A minibinder against a Leotiomycetes thioesterase domain-containing protein

The target is a thioesterase domain-containing protein from Leotiomycetes.

Target sequence: MPASQPPDDLVHFRAIPWCAELLSSPEYVLTSTFSRHPKPRNEDSLFAHTLNSAHTIPHIQSLYRRPTPPETFVSELLTLVTLSTGLNGGPDALHGGIIATLMDDVKGLLLTVNTTDAGEPLSASAVTARMEVRFERRVPTPGTYVVGARCTRREGRKIWLEGWIMDGEGRRCASSESLWVFVKARL

Starting 68-residue binder: SKERVLDVFIFPFPNGSYIVYVIVEFQGEKYYYVQVFDKNDNMRNEFLIDDEKDALDRLRLLLRRFSR

Predicted complex (target, then binder):
Amino acid sequence: MPASQPPDDLVHFRAIPWCAELLSSPEYVLTSTFSRHPKPRNEDSLFAHTLNSAHTIPHIQSLYRRPTPPETFVSELLTLVTLSTGLNGGPDALHGGIIATLMDDVKGLLLTVNTTDAGEPLSASAVTARMEVRFERRVPTPGTYVVGARCTRREGRKIWLEGWIMDGEGRRCASSESLWVFVKARL
Amino acid sequence: SKERVLDVFIFPFPNGSYIVYVIVEFQGEKYYYVQVFDKNDNMRNEFLIDDEKDALDRLRLLLRRFSR
């Protein structure tokens, strides 16, 4: 019964006042950052291995907005990240490709916390078809940020997601819009 | 610095998949894992939850899905 993510990243973020405030909010429910879990065939190796170190992303913690009953679909997920200088593009700043990667990961996690009628994560049958990214403010490193994703529309086999990165002062550093498409499973 | 397992519940299904519900203590606080495994013991999903009602709500949702 291996846990994929023990709660010791919570200790890190609870020591940061704006993160502690978010983590204590009754509007959100803690969840695992499942992309940190090593998987067969190197699935998720980017977040589980490559970006999982003291010099890349040393700390990560996800939480989702509590759905209002009778709704069970989770429409928003947030991930707290501490980012280190191994992720730099320009001097003292997060690489633009990593900005895009972080928002894509959180969109995938949002789909992961939602399950199909067969109990599978929704992300298991979906791929990113299109992604647009706006780079709105430098993301200095090292630093701690919140990366969010929200489902704005669901229609047939299509899900529209927006993403953002915000700093501890509530300033938006990046935004993104994506279309994800469910692919049919082969029997 | 390590979590201590307080309890474990396993909910198997005829297709070989199963759900594991784990109650742990970490630094004096309880946490709840709801884990979904396939027939090959691969973890397909996991929820780390810090509130028992939320954990049971997630567990009940998953149990209903696997019962279909």

All structures and binding effects described here are computed predictions, not measurements.

The first mutant is V20F+R58Y. Binder V20, on strand 2, packs against target M1, and binder R58, on the helix, hydrogen-bonds to the backbone of target V113. Consider the pair together: it is predicted to worsen binding greatly. No reliable pose emerges. The rings may crowd the interface, or the hydrogen bond may be missed, but the two mutations cannot be separated.

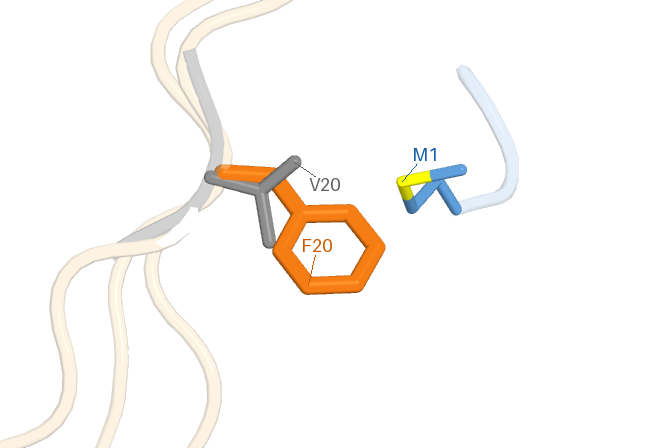
V20F near target M1, overlaid on the earlier pose, with the old side chain gray, the new one orange and target residues blue. Here and below, any dashes link polar atoms that lie close in one sampled model; some don't hold up in repeat predictions, and the text doesn't count them.

In Y31F+R44P, the original tyrosine on strand 3 rests against target P7 and L10 and hydrogen-bonds to target R14, while the arginine on strand 4 forms a salt bridge with target E120. Predicted binding deteriorates sharply, and the binder cannot be placed with confidence. Proline removes both a charge and a backbone NH, which could disturb the strand, although the tyrosine hydroxyl disappears too.

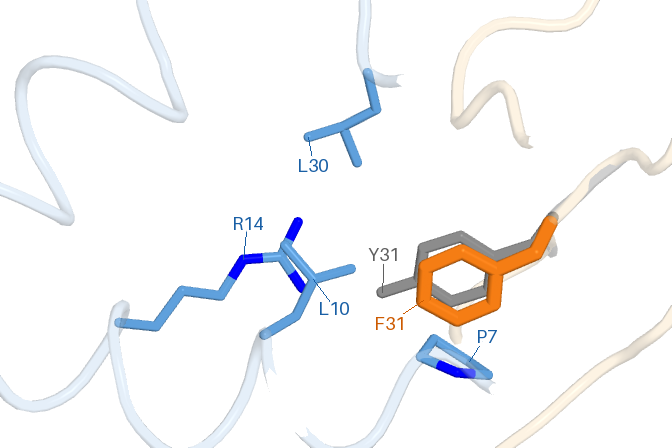
Y31F overlaid on the earlier pose, with target P7, L10, R14 and L30.

F37Y+D54T+L61I changes three positions. Binder F37 has no lasting target contact, and on the helix L61 grazes target T72 while D54 touches target V29 and pairs with target R66. For this binder, the combination is predicted to hinder binding severely, leaving the pose uncertain. The lost charge pair is one possible cause; two new β-branched residues, which helices accommodate poorly, are another.

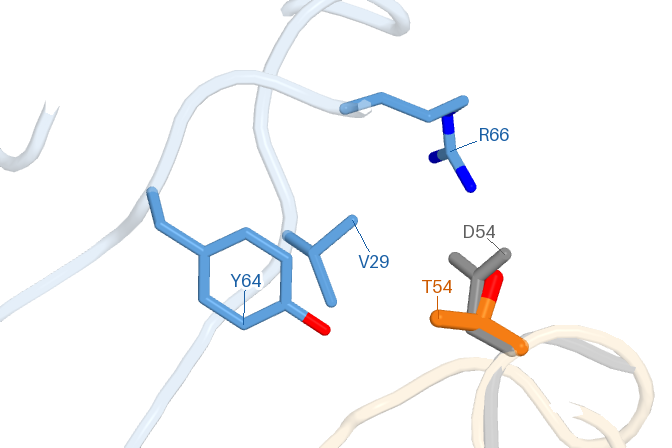
D54T overlaid on the earlier pose, with target V29, Y64 and R66.

F26R replaces a strand 2 ring that lies against target P7, D8 and V11. If you make this mutation, predicted binding falls steeply. No dependable pose remains. A flexible, charged arginine probably covers this largely nonpolar patch poorly, even with an aspartate nearby.

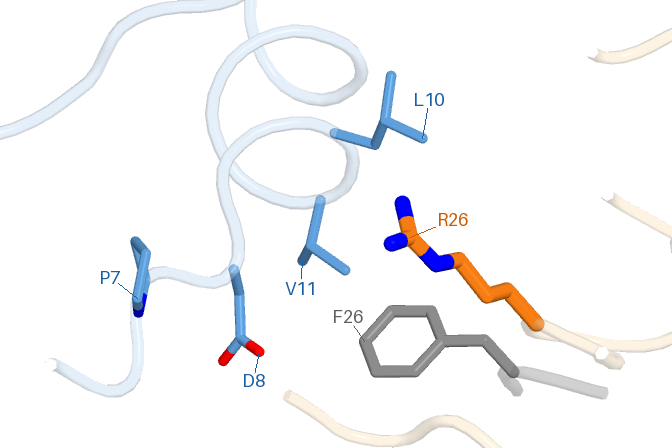
F26R with target P7, D8, L10 and V11.

Next is Y33F+M43L+R68Q. Binder Y33 touches target A3 and hydrogen-bonds to the backbone of target Q5, loop residue M43 leans on target F34 and H37, and terminal R68 forms a salt bridge with target D117. The predicted verdict is greatly reduced binding, without a settled pose. Losing a hydroxyl and a charge together may be costly, but each mutation's share is unknown.

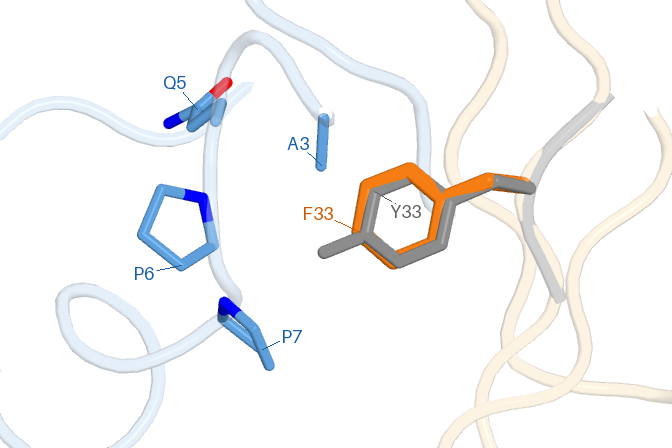
Y33F overlaid on the earlier pose, with target A3, Q5, P6 and P7.

F37V+L62M+R65D alters the noncontacting F37 and two helix residues. L62 packs against target T115, and R65 hydrogen-bonds to that threonine and lies against target D117. Consider this combination, which is predicted to worsen binding. Its pose is unresolved, though an aspartate placed near target D117 would plausibly be repelled.

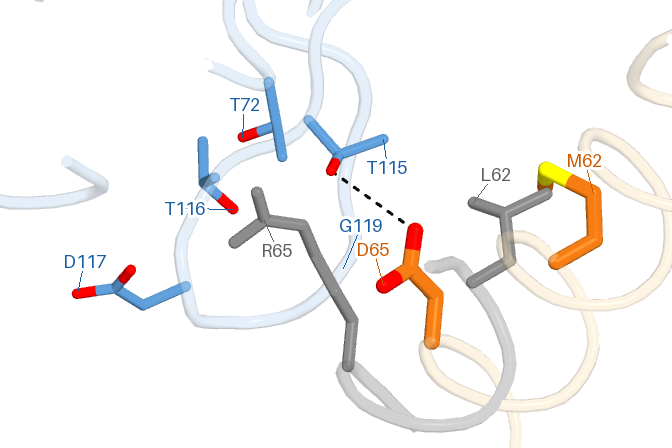
R65D and L62M with target T72, T115, T116, D117 and G119.

L48M concerns strand 4, where the leucine touches target P7 and S32 and its backbone hydrogen-bonds to the backbone of target T31 and to target S32. Predicted binding improves. Methionine keeps these contacts and also reaches target L30, so its longer, unbranched chain probably fits the surface better. Elsewhere, binder R65 gains a hydrogen bond to the backbone of target T116, and F26 loses touch with target V11. This mutant replaces the starting design as the running best.

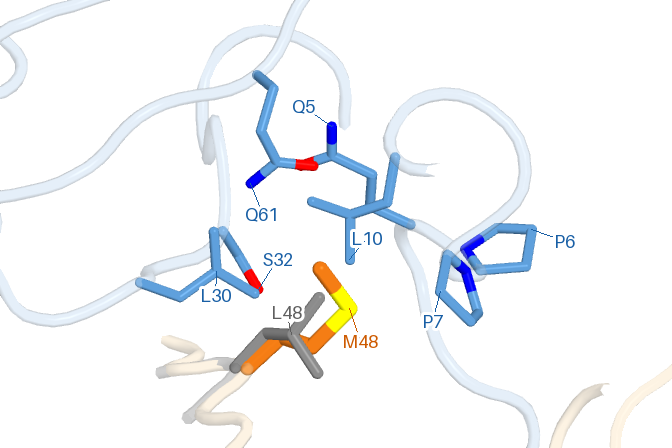
L48M with target Q5, P6, P7, L10, L30, S32 and Q61.

E3F+Y31F+M48T changes that methionine, removes the hydroxyl that bonds to target R14, and replaces a loop glutamate that brushes target A3, P6 and P7. For this binder, the set is predicted to hinder binding severely. No credible pose is found. Threonine may be too short to span target P7 and L30, although its effect is not isolated.

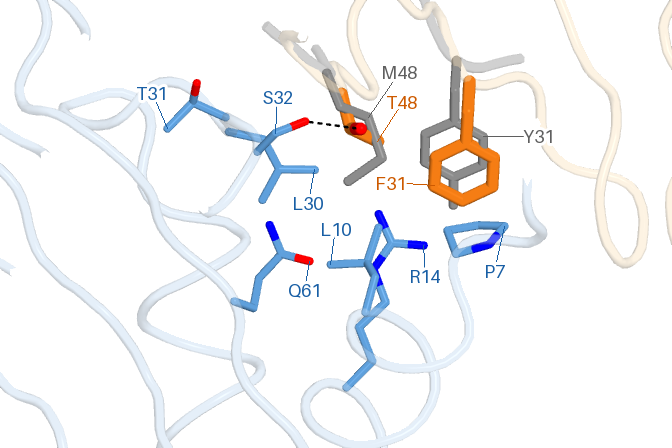
M48T and Y31F with target P7, L10, R14, L30, T31, S32 and Q61.

L62Y replaces the helix leucine beside target T115. If you make this mutation, predicted binding goes down. Tyrosine still touches T115, while binder F26 regains target V11 and binder F66 reaches target A118. These contacts do not explain the decline.

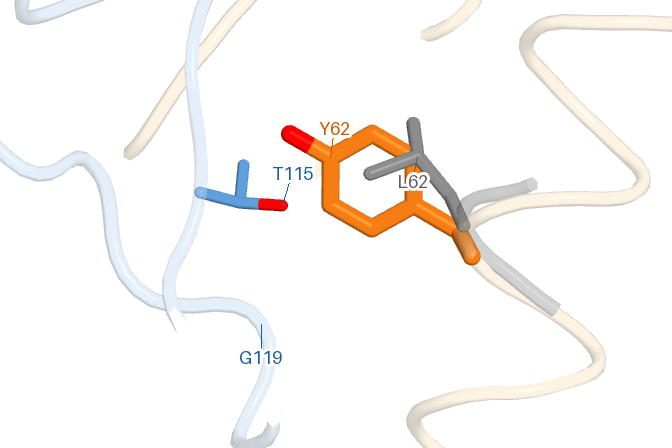
L62Y with target T115 and G119.

F47Y adds a hydroxyl to the strand 4 ring that packs against target V113. The predicted verdict is greatly reduced binding, with no trustworthy pose. Since the hydroxyl is the only difference, the site probably lacks either room or a polar partner for it.

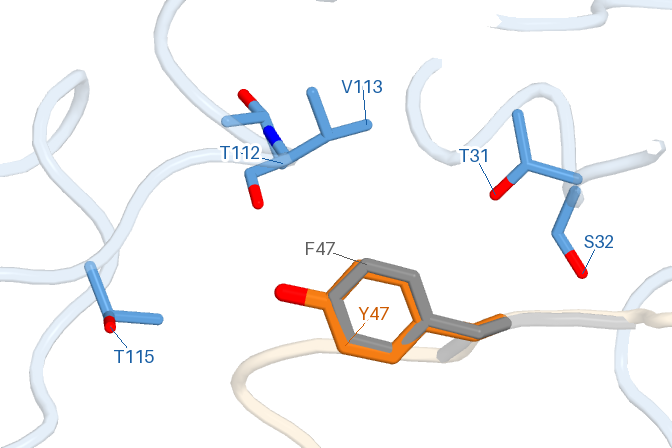
F47Y overlaid on the earlier pose, with target T31, S32, T112, V113 and T115.

F47Y+D54S combines that mutation with replacement of the aspartate paired with target R66. Consider the two together: they are predicted to worsen binding greatly, and the pose is again uncertain. F47Y alone suffices for such a drop, so little is learned about serine.

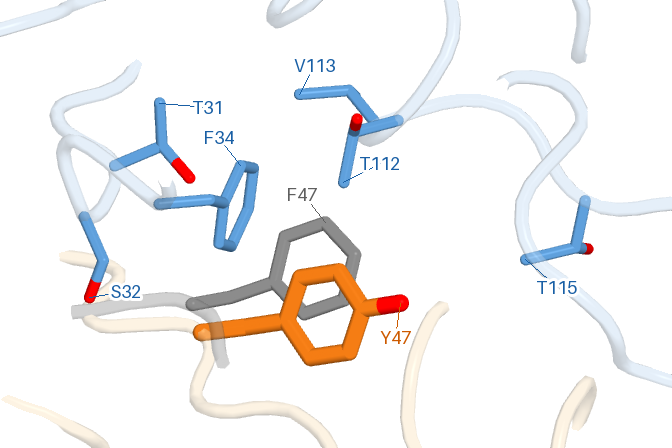
F47Y with target T31, S32, F34, T112, V113 and T115.

D7G+Y31F joins a mutation on strand 1, where D7 makes no steady target contact, to removal of the hydrogen bond between binder Y31 and target R14. Predicted binding improves. F31 keeps its packing on target P7 and L10, G7 stays out of contact, and binder E29 now forms a salt bridge with target R14, perhaps compensating for the hydroxyl. Neither mutation can be credited alone, but the earlier losses involving Y31F may have depended on its companions. Both mutations enter the running best.

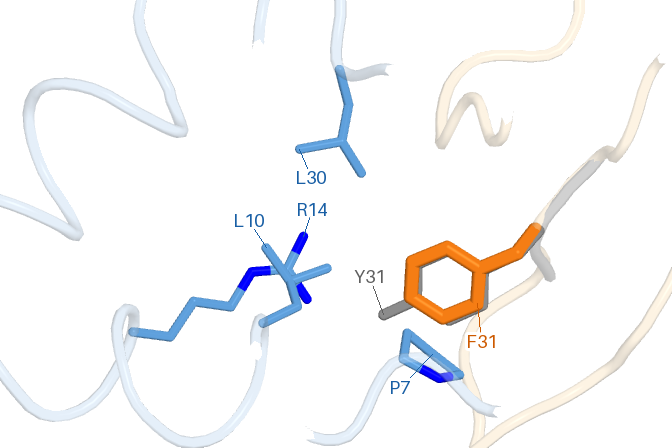
Y31F with target P7, L10, R14 and L30.

F47W+F66A changes the ring on target V113 and a helix ring on target G119. For this binder, the pair is predicted to hinder binding. Tryptophan touches target V113 and T115, and binder F31 reaches target L30, but alanine loses contact with the target. Position 47 can thus hold a larger ring in a defined pose; the cost may come from its fit or from the gap at 66.

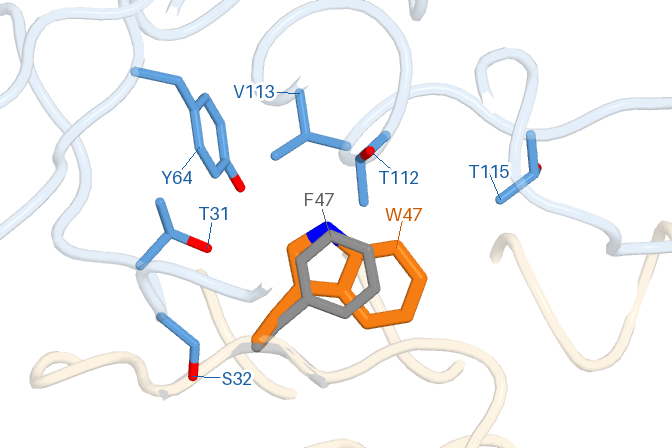
F47W with target T31, S32, Y64, T112, V113 and T115.

In N42I+R64K+F66M, the original loop asparagine only skims target P40, R64 has no lasting target contact, and F66 rests on target G119. If you make these mutations, predicted binding goes up. Isoleucine packs against P40, methionine retains G119, and lysine stays out of contact. Binder L62 settles against target T115, while R65 loses its bond to target T116. A nonpolar partner for the proline is a plausible, unisolated source of the gain. All three are carried forward.

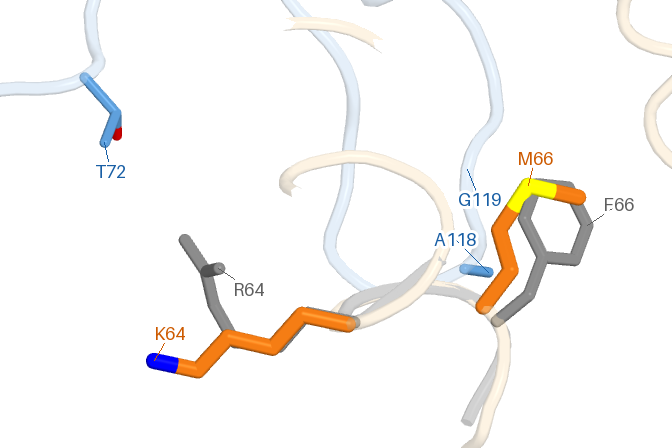
F66M and R64K with target T72, A118 and G119.

N45L+D54N+R65D replaces three polar contacts. Binder N45, on strand 4, hydrogen-bonds to the backbone of target T112, D54 pairs with target R66, and R65 now bonds to target T72 and T115 while touching target D117. The predicted verdict is greatly reduced binding. Leucine trades its bond for packing on target F34, T115 and P121, N54 offers R66 only a hydrogen bond, and D65 sits near the like-charged D117. Binder I49 also loses target V29. New contacts, including a backbone bond from binder M66 to target D117, apparently cannot offset the poorer polar match.

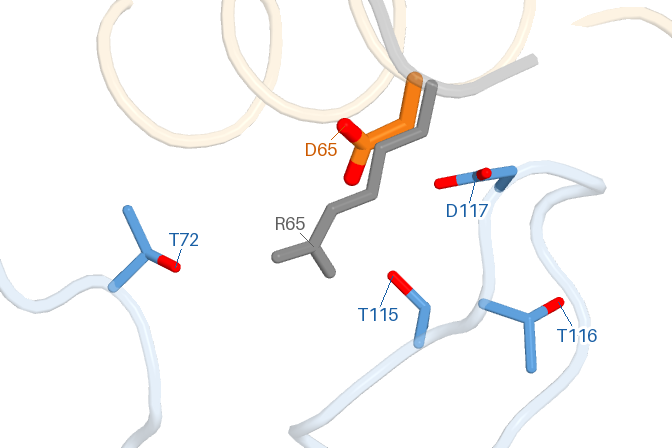
R65D with target T72, T115, T116 and D117.

P12K+D38N+R65K alters two residues without steady target contacts, along with the arginine beside target T72, T115 and D117. Consider this combination, which is predicted to improve binding. K65 keeps a hydrogen bond to the backbone of T115 and forms a salt bridge with D117, while K12 and N38 stay out of contact. Binder V20 and M66 pick up target M1 and A118, respectively. Together with both R65D mutants, this suggests that position 65 suits a positive charge, though it is never changed alone. The three mutations join the running best.

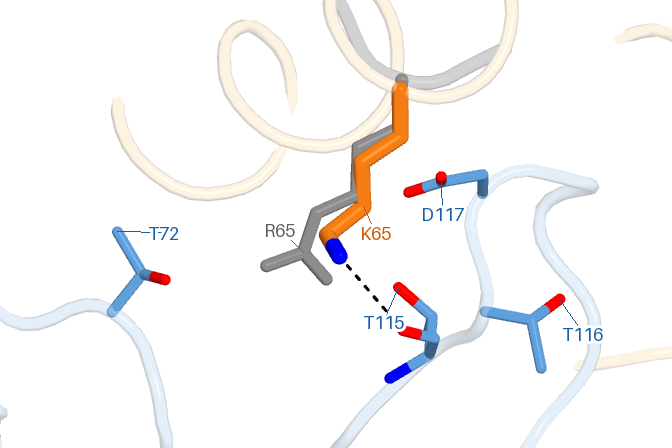
R65K with target T72, T115, T116 and D117.

M48E+D50E+L62M replaces the methionine on target P7, L30 and S32, a loop aspartate now touching target L30 and paired with target R14, and the leucine on target T115. Predicted binding deteriorates sharply. The pose shifts, and E48 keeps only S32, losing its backbone hydrogen bonds. E50 preserves its contacts and M62 adds target G119, but binder E3 and F26 leave target P6, and V20 leaves target M1. A charge on the nonpolar patch at 48 seems the likeliest cause.

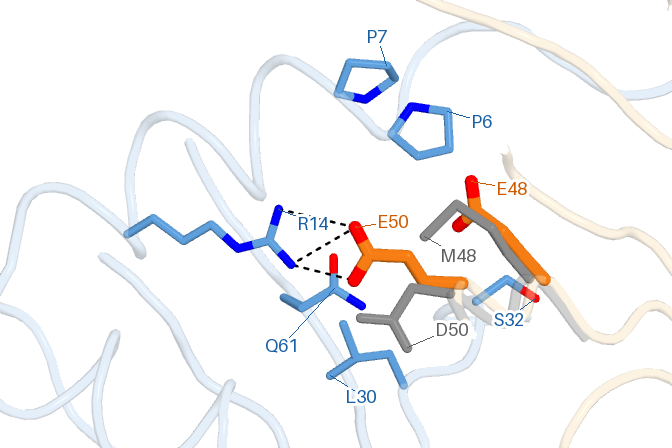
M48E and D50E with target P6, P7, R14, L30, S32 and Q61.

The best design overall carries D7G+P12K+Y31F+D38N+N42I+L48M+R64K+R65K+F66M. It has a confidently modelled interface and is predicted to bind far better than the starting design.

Final sequence: SKERVLGVFIFKFPNGSYIVYVIVEFQGEKFYYVQVFNKNDIMRNEFMIDDEKDALDRLRLLLKKMSR

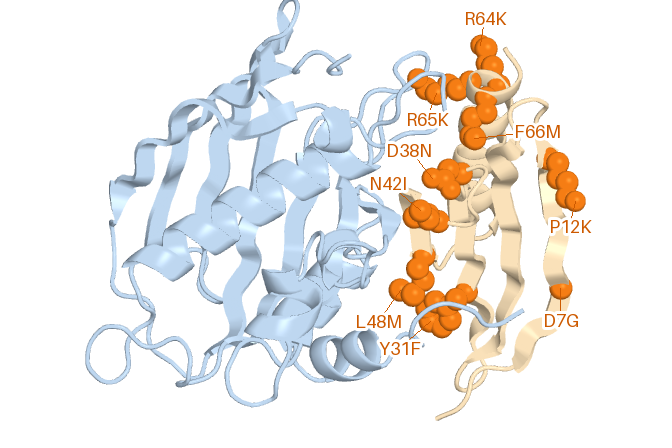
The final complex, with the target pale blue, the binder pale orange and side chains that differ from the start as orange spheres.

The predictions favor a binder whose strand 4 hydrogen-bonds to target T31 and S32, with methionine at 48 spanning target P7 and L30 and phenylalanine at 47 against target V113. They favor aromatic rings at 26 and 31 over the region of target P7. With less certainty, because the mutations come in groups, they favor nonpolar side chains at 42 and 66 for target P40 and G119.

Around this packing, the favored design matches charges: binder E29 and D50 with target R14, D54 with target R66, R44 with target E120, and K65 and R68 with target D117. It also keeps Y33, N45 and R58 bonded to the target backbone. The predictions argue against arginine at 26 and tyrosine at 47 or 62, and more tentatively against short polar or charged residues at 48, a neutral residue at 54 and an acidic one at 65.